# Substitutions in a minibinder against an oxidative damage protection protein

An arginine on a target loop meets the starting binder in three ways: a salt bridge, a backbone hydrogen bond and contact with an aromatic ring. The target is an oxidative damage protection protein from Gemmatimonadota, and the binder has 85 residues. All structures and binding effects here are computed predictions, not measurements.

Target: MSDVTCVRCSQTRERMAAPPFRNALGDRIFDSICRTCWTEWLQHQTAVINHYGLDLRDPRAREFLTSQTETFLFGQPQS

Starting binder: SLEEERRRLVREIAELFMKIMEVEDPREERRLVREWVRANRRLLRIVGDRERVLEEVKRYLREEYGVDDEDLEFAFYYYHYYVPQ

This is the structural model for those sequences.
Amino acid sequence: MSDVTCVRCSQTRERMAAPPFRNALGDRIFDSICRTCWTEWLQHQTAVINHYGLDLRDPRAREFLTSQTETFLFGQPQS
Amino acid sequence: SLEEERRRLVREIAELFMKIMEVEDPREERRLVREWVRANRRLLRIVGDRERVLEEVKRYLREEYGVDDEDLEFAFYYYHYYVPQ
């Protein structure tokens, strides 16, 4: 099994199938975040979108979500 | 065959997503999203992994429609928001 020692939950768990993004953030997530924590973020992301009424067609909304991804997984934005 | 169905679904999902990107009427968007969700769920049953499904569709969009990274990010967010776990 392909595992990762996750920096968010500190457990060694199954790794993601592929990086979620084709950039440095995606590589960092793939290298250091387990499937379980990624799935938790995706569930939280839906709640964030609904709470703020984000328009996914708006690049600014997507930029905000990227910042929220970094905070959730790593504890602070990477900007 | 299952492989033919997989390829057909990837094409269908990509074609629906291209229409979703251009739609302005909310009622038409909801109709397209329903069809797109249904096709994604069928593909998920064949592929068995949510992230692999998304990767196959993104690759198809890039290779066949030349969509840029911004549109692929749009695909990412739409997929995880609308296609249930």
């Amino acid at each position: 099994m392909s595992d990762v020692t996750c920096v968010r939950c500190s457990q060694t768990r199954e790794r993601m199938a592929a990086p979620p993004f084709r950039n440095a953030l995606g590589d960092r997530i793939f290298d250091s975040i387990c499937r379980t924590c990624w799935t938790e973020w995706l569930q939280h992301q839906t709640a964030v979108i609904n709470h703020y009424g984000l328009d996914l067609r708006d690049p600014r909304a997507r930029e905000f979500l990227t910042s929220q991804t970094e905070t959730f997984l790593f504890g602070q934005p990477q900007s | 065959s299952l492989e033919e169905e997989r390829r057909r679904l990837v094409r269908e999902i990509a074609e629906l997503f291209m229409k979703i990107m251009e739609v302005e009427d909310p009622r038409e968007e909801r109709r397209l999203v329903r069809e797109w969700v249904r096709a994604n769920r069928r593909l998920l049953r064949i592929v068995g992994d949510r992230e692999r499904v998304l990767e196959e569709v993104k690759r198809y969009l890039r290779e066949e429609y030349g969509v840029d990274d911004e549109d692929l990010e749009f695909a990412f967010y739409y997929y995880h928001y609308y296609v249930p776990q």

That arginine is R57. Binder helix 4 lays F76, Y77, Y78, H80 and Y81 across a neighboring, largely nonpolar surface. The starting sequence is the first working design.

## 1. E29M and E70D

In silico, this mutant's affinity falls far below the working design's. Binder E29 and E70 form salt bridges with target R57 and R62, respectively. Methionine removes one charge and aspartate shortens the other's reach, but the mutant has no reliable docked model to show which matters.

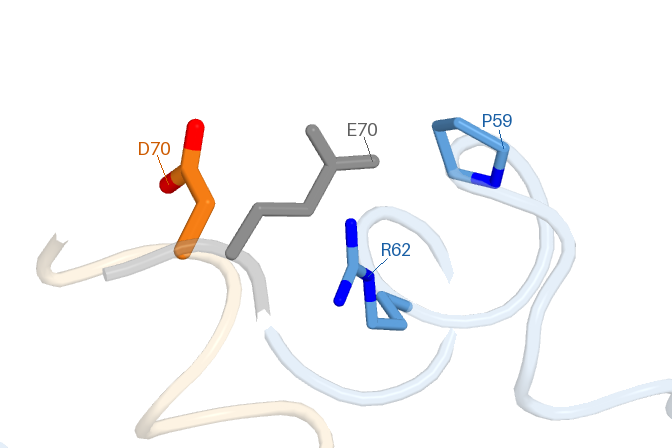
E70D beside target P59 and R62, with the old side chain gray, the new one orange and target residues blue. In every panel, a dashed line is a polar contact in that particular model; the discussion ignores those that don't recur across predictions.

## 2. V23W and E51F

This pair is predicted to bind much more loosely. Binder loop residue V23 grazes target R57, while E51 in helix 3 hydrogen-bonds to target W38. Phenylalanine cannot keep that bond, and either new ring might crowd the interface, though no dependable pose emerges.

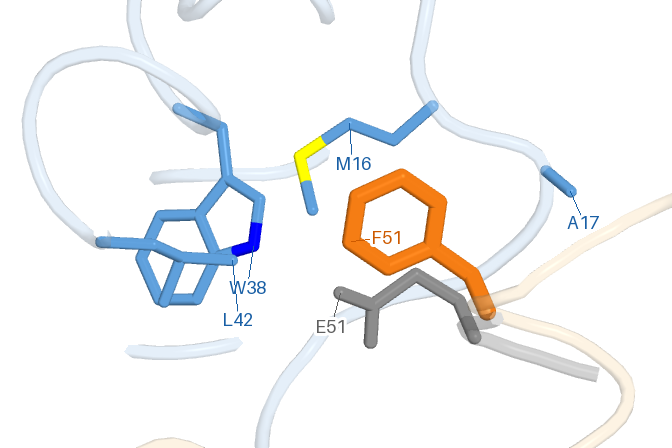
E51F with target M16, A17, W38 and L42.

## 3. Q85T

Computed affinity following Q85T is essentially unchanged. The binder's terminal glutamine brushes target T39 and Q43, and threonine brushes L42 and Q43. Such light contact probably contributes little, and Q85 stays.

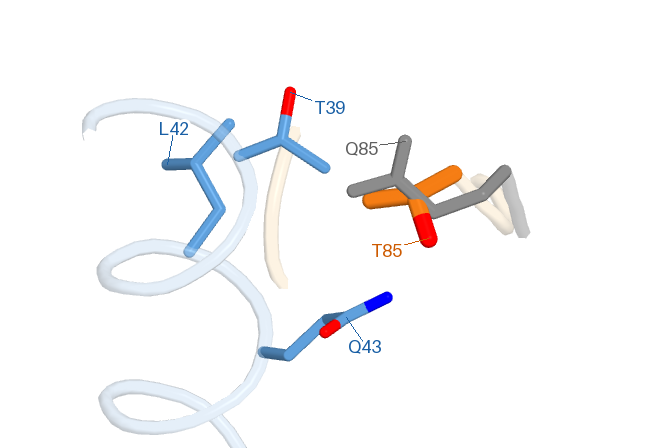
Q85T with target T39, L42 and Q43.

## 4. E55K and Y81L

The modelled affinity of this mutant drops sharply. Binder Y81 rests against target T46, I49, N50 and L56 and hydrogen-bonds to N50. Leucine lacks both its ring and its hydroxyl. E55K also reverses a helix 3 charge near target A18 and P19, and with no credible pose the effects stay entangled.

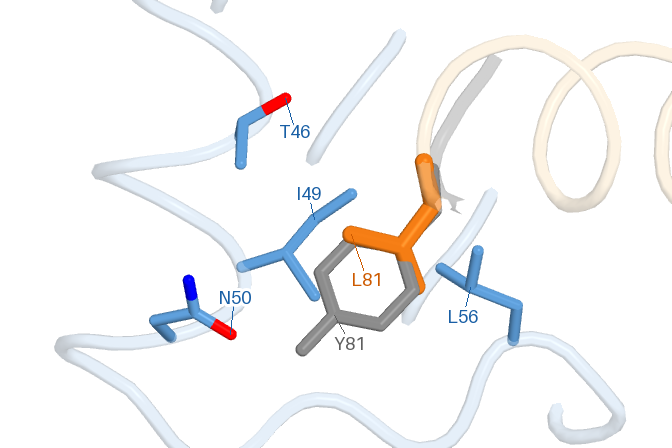
Y81L with target T46, I49, N50 and L56.

## 5. M21K

With M21K, the binder is predicted to hold the target more tightly. Both side chains at this helix 1 position only skim target R57, so the contacts do not explain the gain. K21 enters the working design.

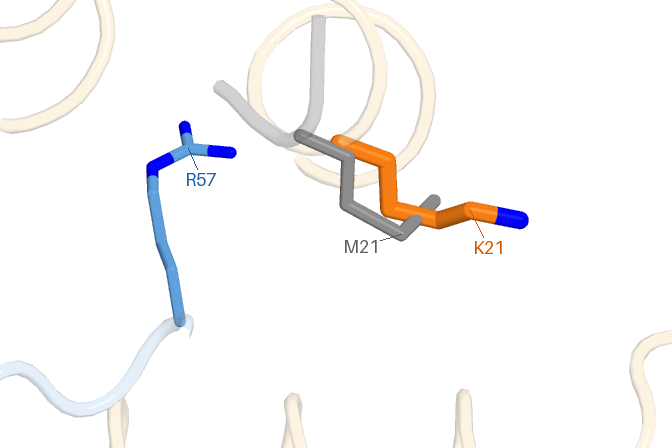
M21K with target R57.

## 6. R59D and Y77F

Predicted affinity after these substitutions is higher. In binder helix 3, R59 has no lasting target contact, whereas D59 forms a salt bridge with target R22, which binder R62 now also touches. F77 gives up tyrosine's hydrogen bond to target T66 but remains against Q45, L56, R62 and L65. Either change could be responsible, and both are carried forward.

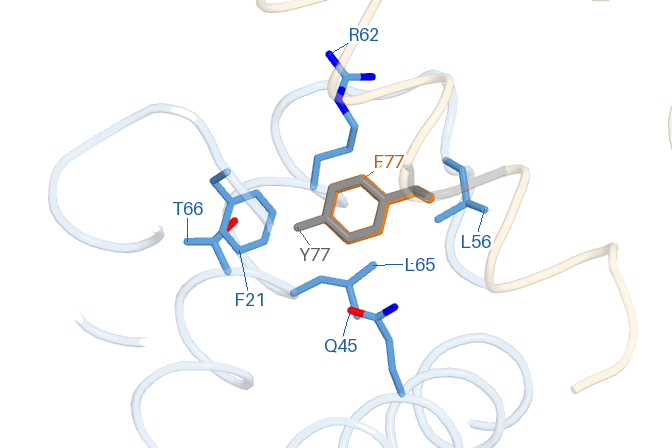
Y77F with target F21, Q45, L56, R62, L65 and T66.

## 7. F77W and Y81N

In silico, affinity declines steeply from the working design's. Tryptophan may be too large for the space binder F77 fills among target L56, R62 and L65, while asparagine is unlikely to cover I49 and L56 as Y81 does. No trustworthy complex is available to separate these explanations.

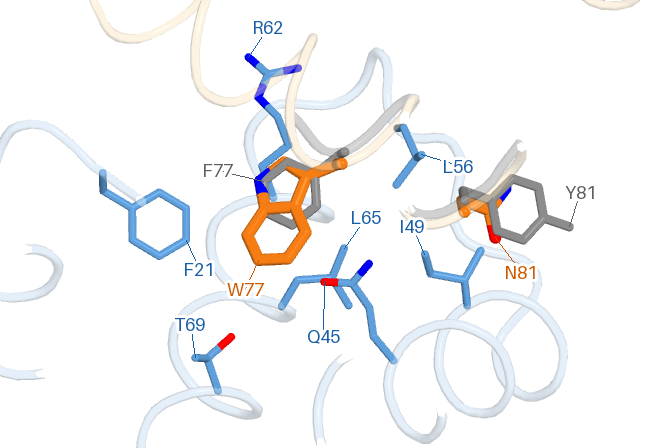
F77W and Y81N with target F21, Q45, I49, L56, R62, L65 and T69.

## 8. Y78W

This mutant is expected to bind far more weakly. Binder Y78 lies against target L56 and, in the working design, hydrogen-bonds to R57. Tryptophan keeps the L56 contact, and binder F74 gains one, but the hydrogen bond disappears. The tyrosine hydroxyl, or the smaller ring's fit, seems important.

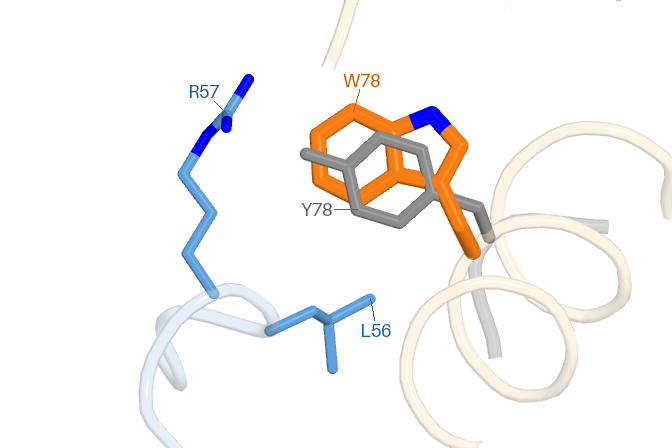
Y78W with target L56 and R57.

## 9. Y78D and Q85T

Computed affinity turns out much lower, and the docking is unreliable. Aspartate could in principle pair with target R57, but it lacks tyrosine's reach and its ring against L56. Q85T alone was neutral on the starting binder, so Y78D is the likelier cause.

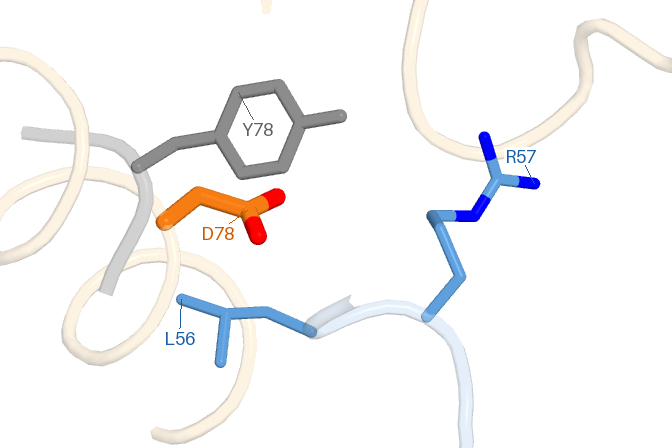
Y78D with target L56 and R57.

## 10. D59M

The D59M mutant's predicted affinity is on par with the working design's. Methionine trades the salt bridge for a glancing contact with target R22, and binder R62 stops resting against that residue. The bridge looks dispensable, so mutant 6 may owe more to Y77F or to removing the positive R59. D59 stays.

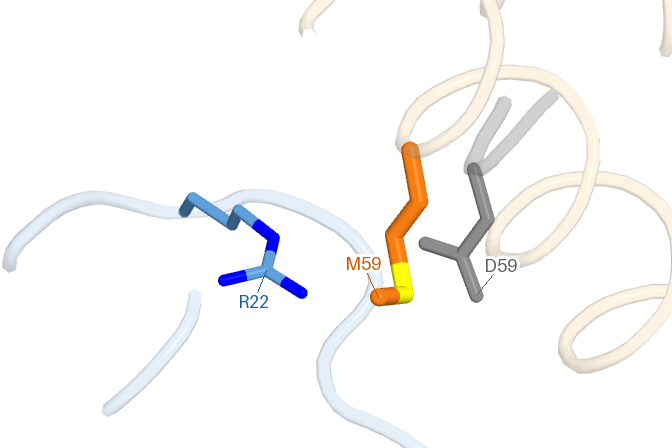
D59M with target R22.

## 11. E55F and F77K

This pair binds far more loosely in the prediction, with no convincing pose. E55F removes a salt bridge that binder E55 now makes with target R22. F77K would put a positive charge among target L56, L65 and the like-charged R62. Either could be costly.

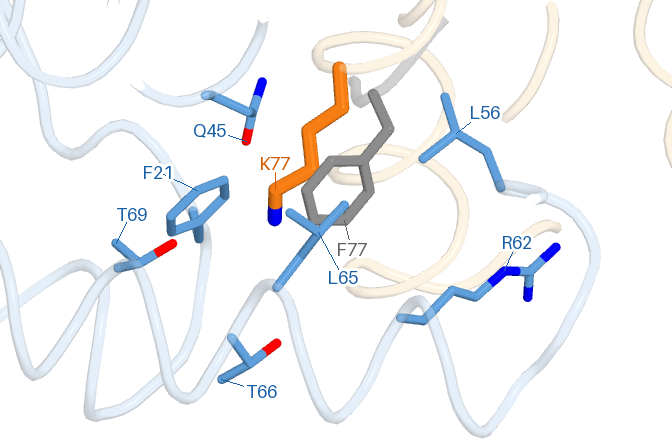
F77K with target F21, Q45, L56, R62, L65, T66 and T69.

## 12. H80V

Modelled affinity following H80V is far lower. Both residues contact target L42, but binder E73 loses a salt bridge with target R62. New contacts from binder V23 and E29 to target R57, and from E51 to the A17 backbone, do not compensate. Short, branched valine may seat helix 4 less well than histidine.

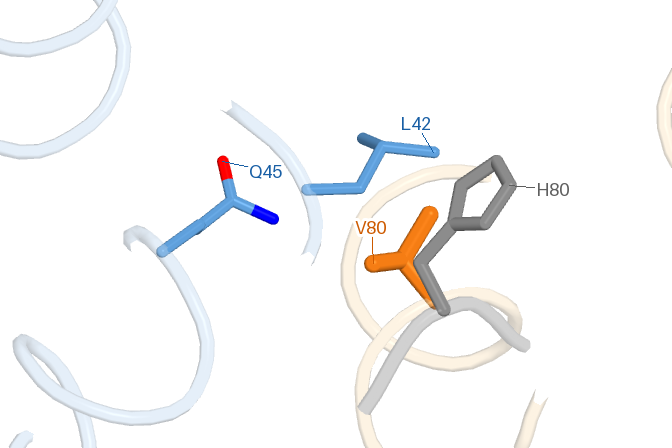
H80V with target L42 and Q45.

## 13. F74L and F76S

In silico, this mutant improves on the working design's affinity. Binder F74 leans on target R57, whereas L74 only grazes L56, R57 and R62. S76 loses phenylalanine's contact with target W38, keeps F21 and adds a hydrogen bond to the P20 backbone.

Elsewhere, binder V23 replaces K21 in a backbone hydrogen bond to target R57, and E55 settles against target A18. Binder K58 replaces binder R62 beside the like-charged target R22. Smaller side chains may let the helix sit better, although neither substitution is tested alone. Both join the working design.

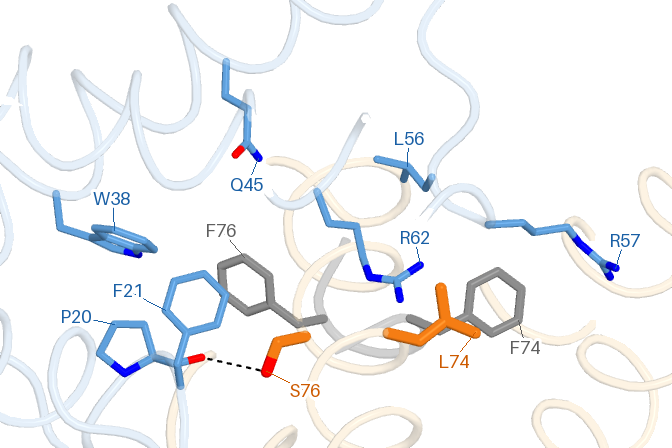
F76S and F74L with target P20, F21, W38, Q45, L56, R57 and R62.

## 14. K58F and R62E

This mutant is predicted to bind about as tightly as the working design. Binder F58 keeps contact with target R22 without lysine's repelling charge, and E62 adds a salt bridge to it. However, binder E55 loses its own bridge and S76 its hydrogen bond, so gains and losses may cancel. Neither substitution is kept.

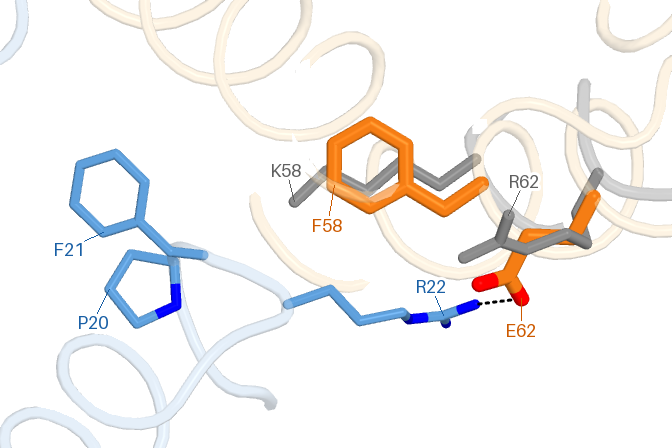
K58F and R62E with target P20, F21 and R22.

## 15. P84M

Expected affinity after P84M is about the same. In the binder's tail, methionine reaches target L42, where proline makes no lasting contact. Binder Y78 meanwhile touches target R57 without hydrogen-bonding to it, and contacts with target M16 and T39 lapse. P84 stays.

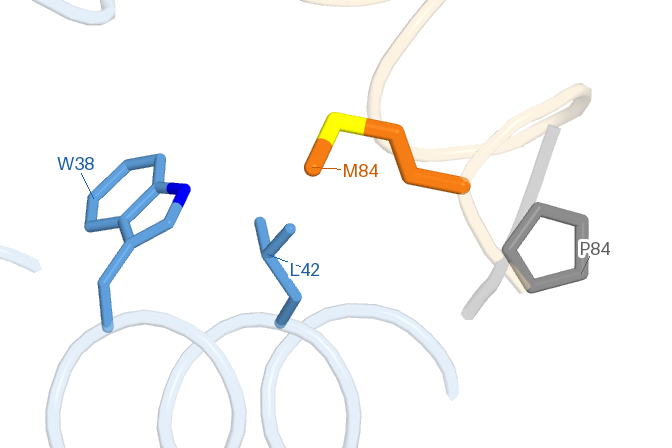
P84M with target W38 and L42.

## 16. D49A and R50A

The double alanine mutant roughly matches the working design in computed affinity. Binder loop residue 49 exchanges a salt bridge with target R35 for a faint contact with A17, and residue 50 loses its light touch on target L42. Neither original side chain seems essential, but both remain.

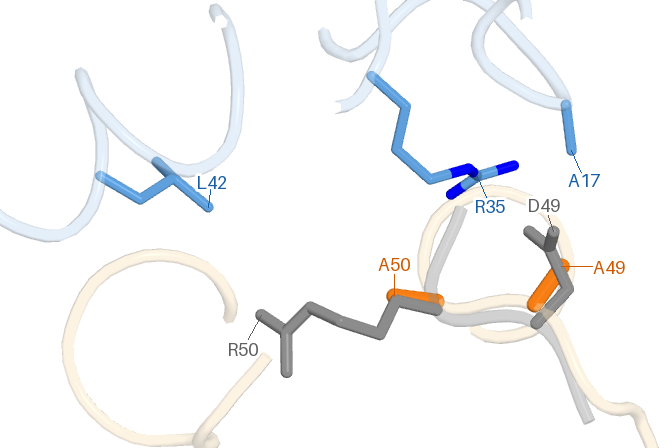
D49A and R50A with target A17, R35 and L42.

## 17. K21E and S76M

This pair is predicted to bind much more weakly. Binder E21 gains a backbone hydrogen bond to target R57 as V23 loses one. M76 still touches target F21 but gives up serine's bond to the P20 backbone, and binder F77 loses contact with F21. Methionine may displace helix 4, though the charge reversal could also be responsible.

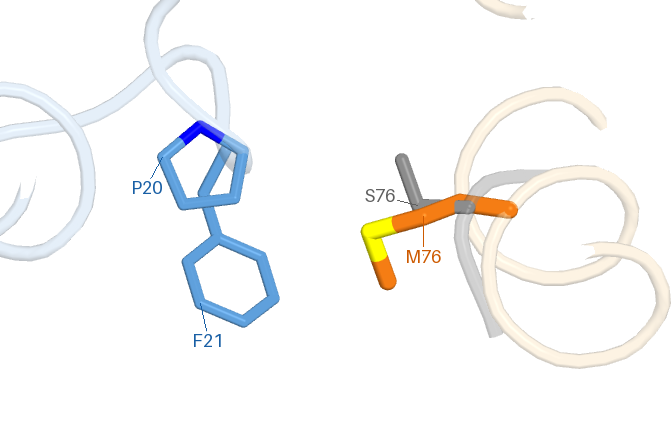
S76M with target P20 and F21.

## The final design

The best design is mutant 13, carrying M21K, R59D, F74L, F76S and Y77F. Its interface is modelled with confidence, and its predicted binding is far better than the starting binder's.

Final binder: SLEEERRRLVREIAELFMKIKEVEDPREERRLVREWVRANRRLLRIVGDRERVLEEVKDYLREEYGVDDEDLELASFYYHYYVPQ

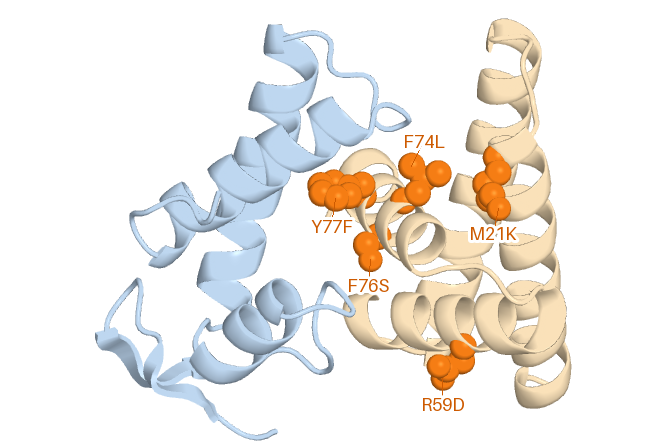
The final complex, with the target pale blue, the binder pale orange and side chains that differ from the start as orange spheres.

## What the target wants

The predictions favor an interface carried by binder helix 4. They support phenylalanine at 77 against target F21, L56, R62 and L65; tyrosine at 78 against L56 and R57; and histidine at 80 against P20, F21, W38 and L42. Tyrosine at 81 covers target T46, I49 and L56 and hydrogen-bonds to N50, though it is only ever replaced alongside another residue. Leucine at 74 with serine at 76 is preferred to two phenylalanines, and lysine at 21 to methionine.

Binder acids complement the target's arginines: E29 at R57, E70 and E73 at R62, and E55 at R22. Yet the salt bridges from binder D49 and D59 appear optional, and extra contact from the tail brings no predicted gain.

The clearest things to avoid are tryptophan at 78 and valine at 80. Paired substitutions also caution against aspartate at 78, tryptophan or lysine at 77, leucine or asparagine at 81, and K21E together with S76M.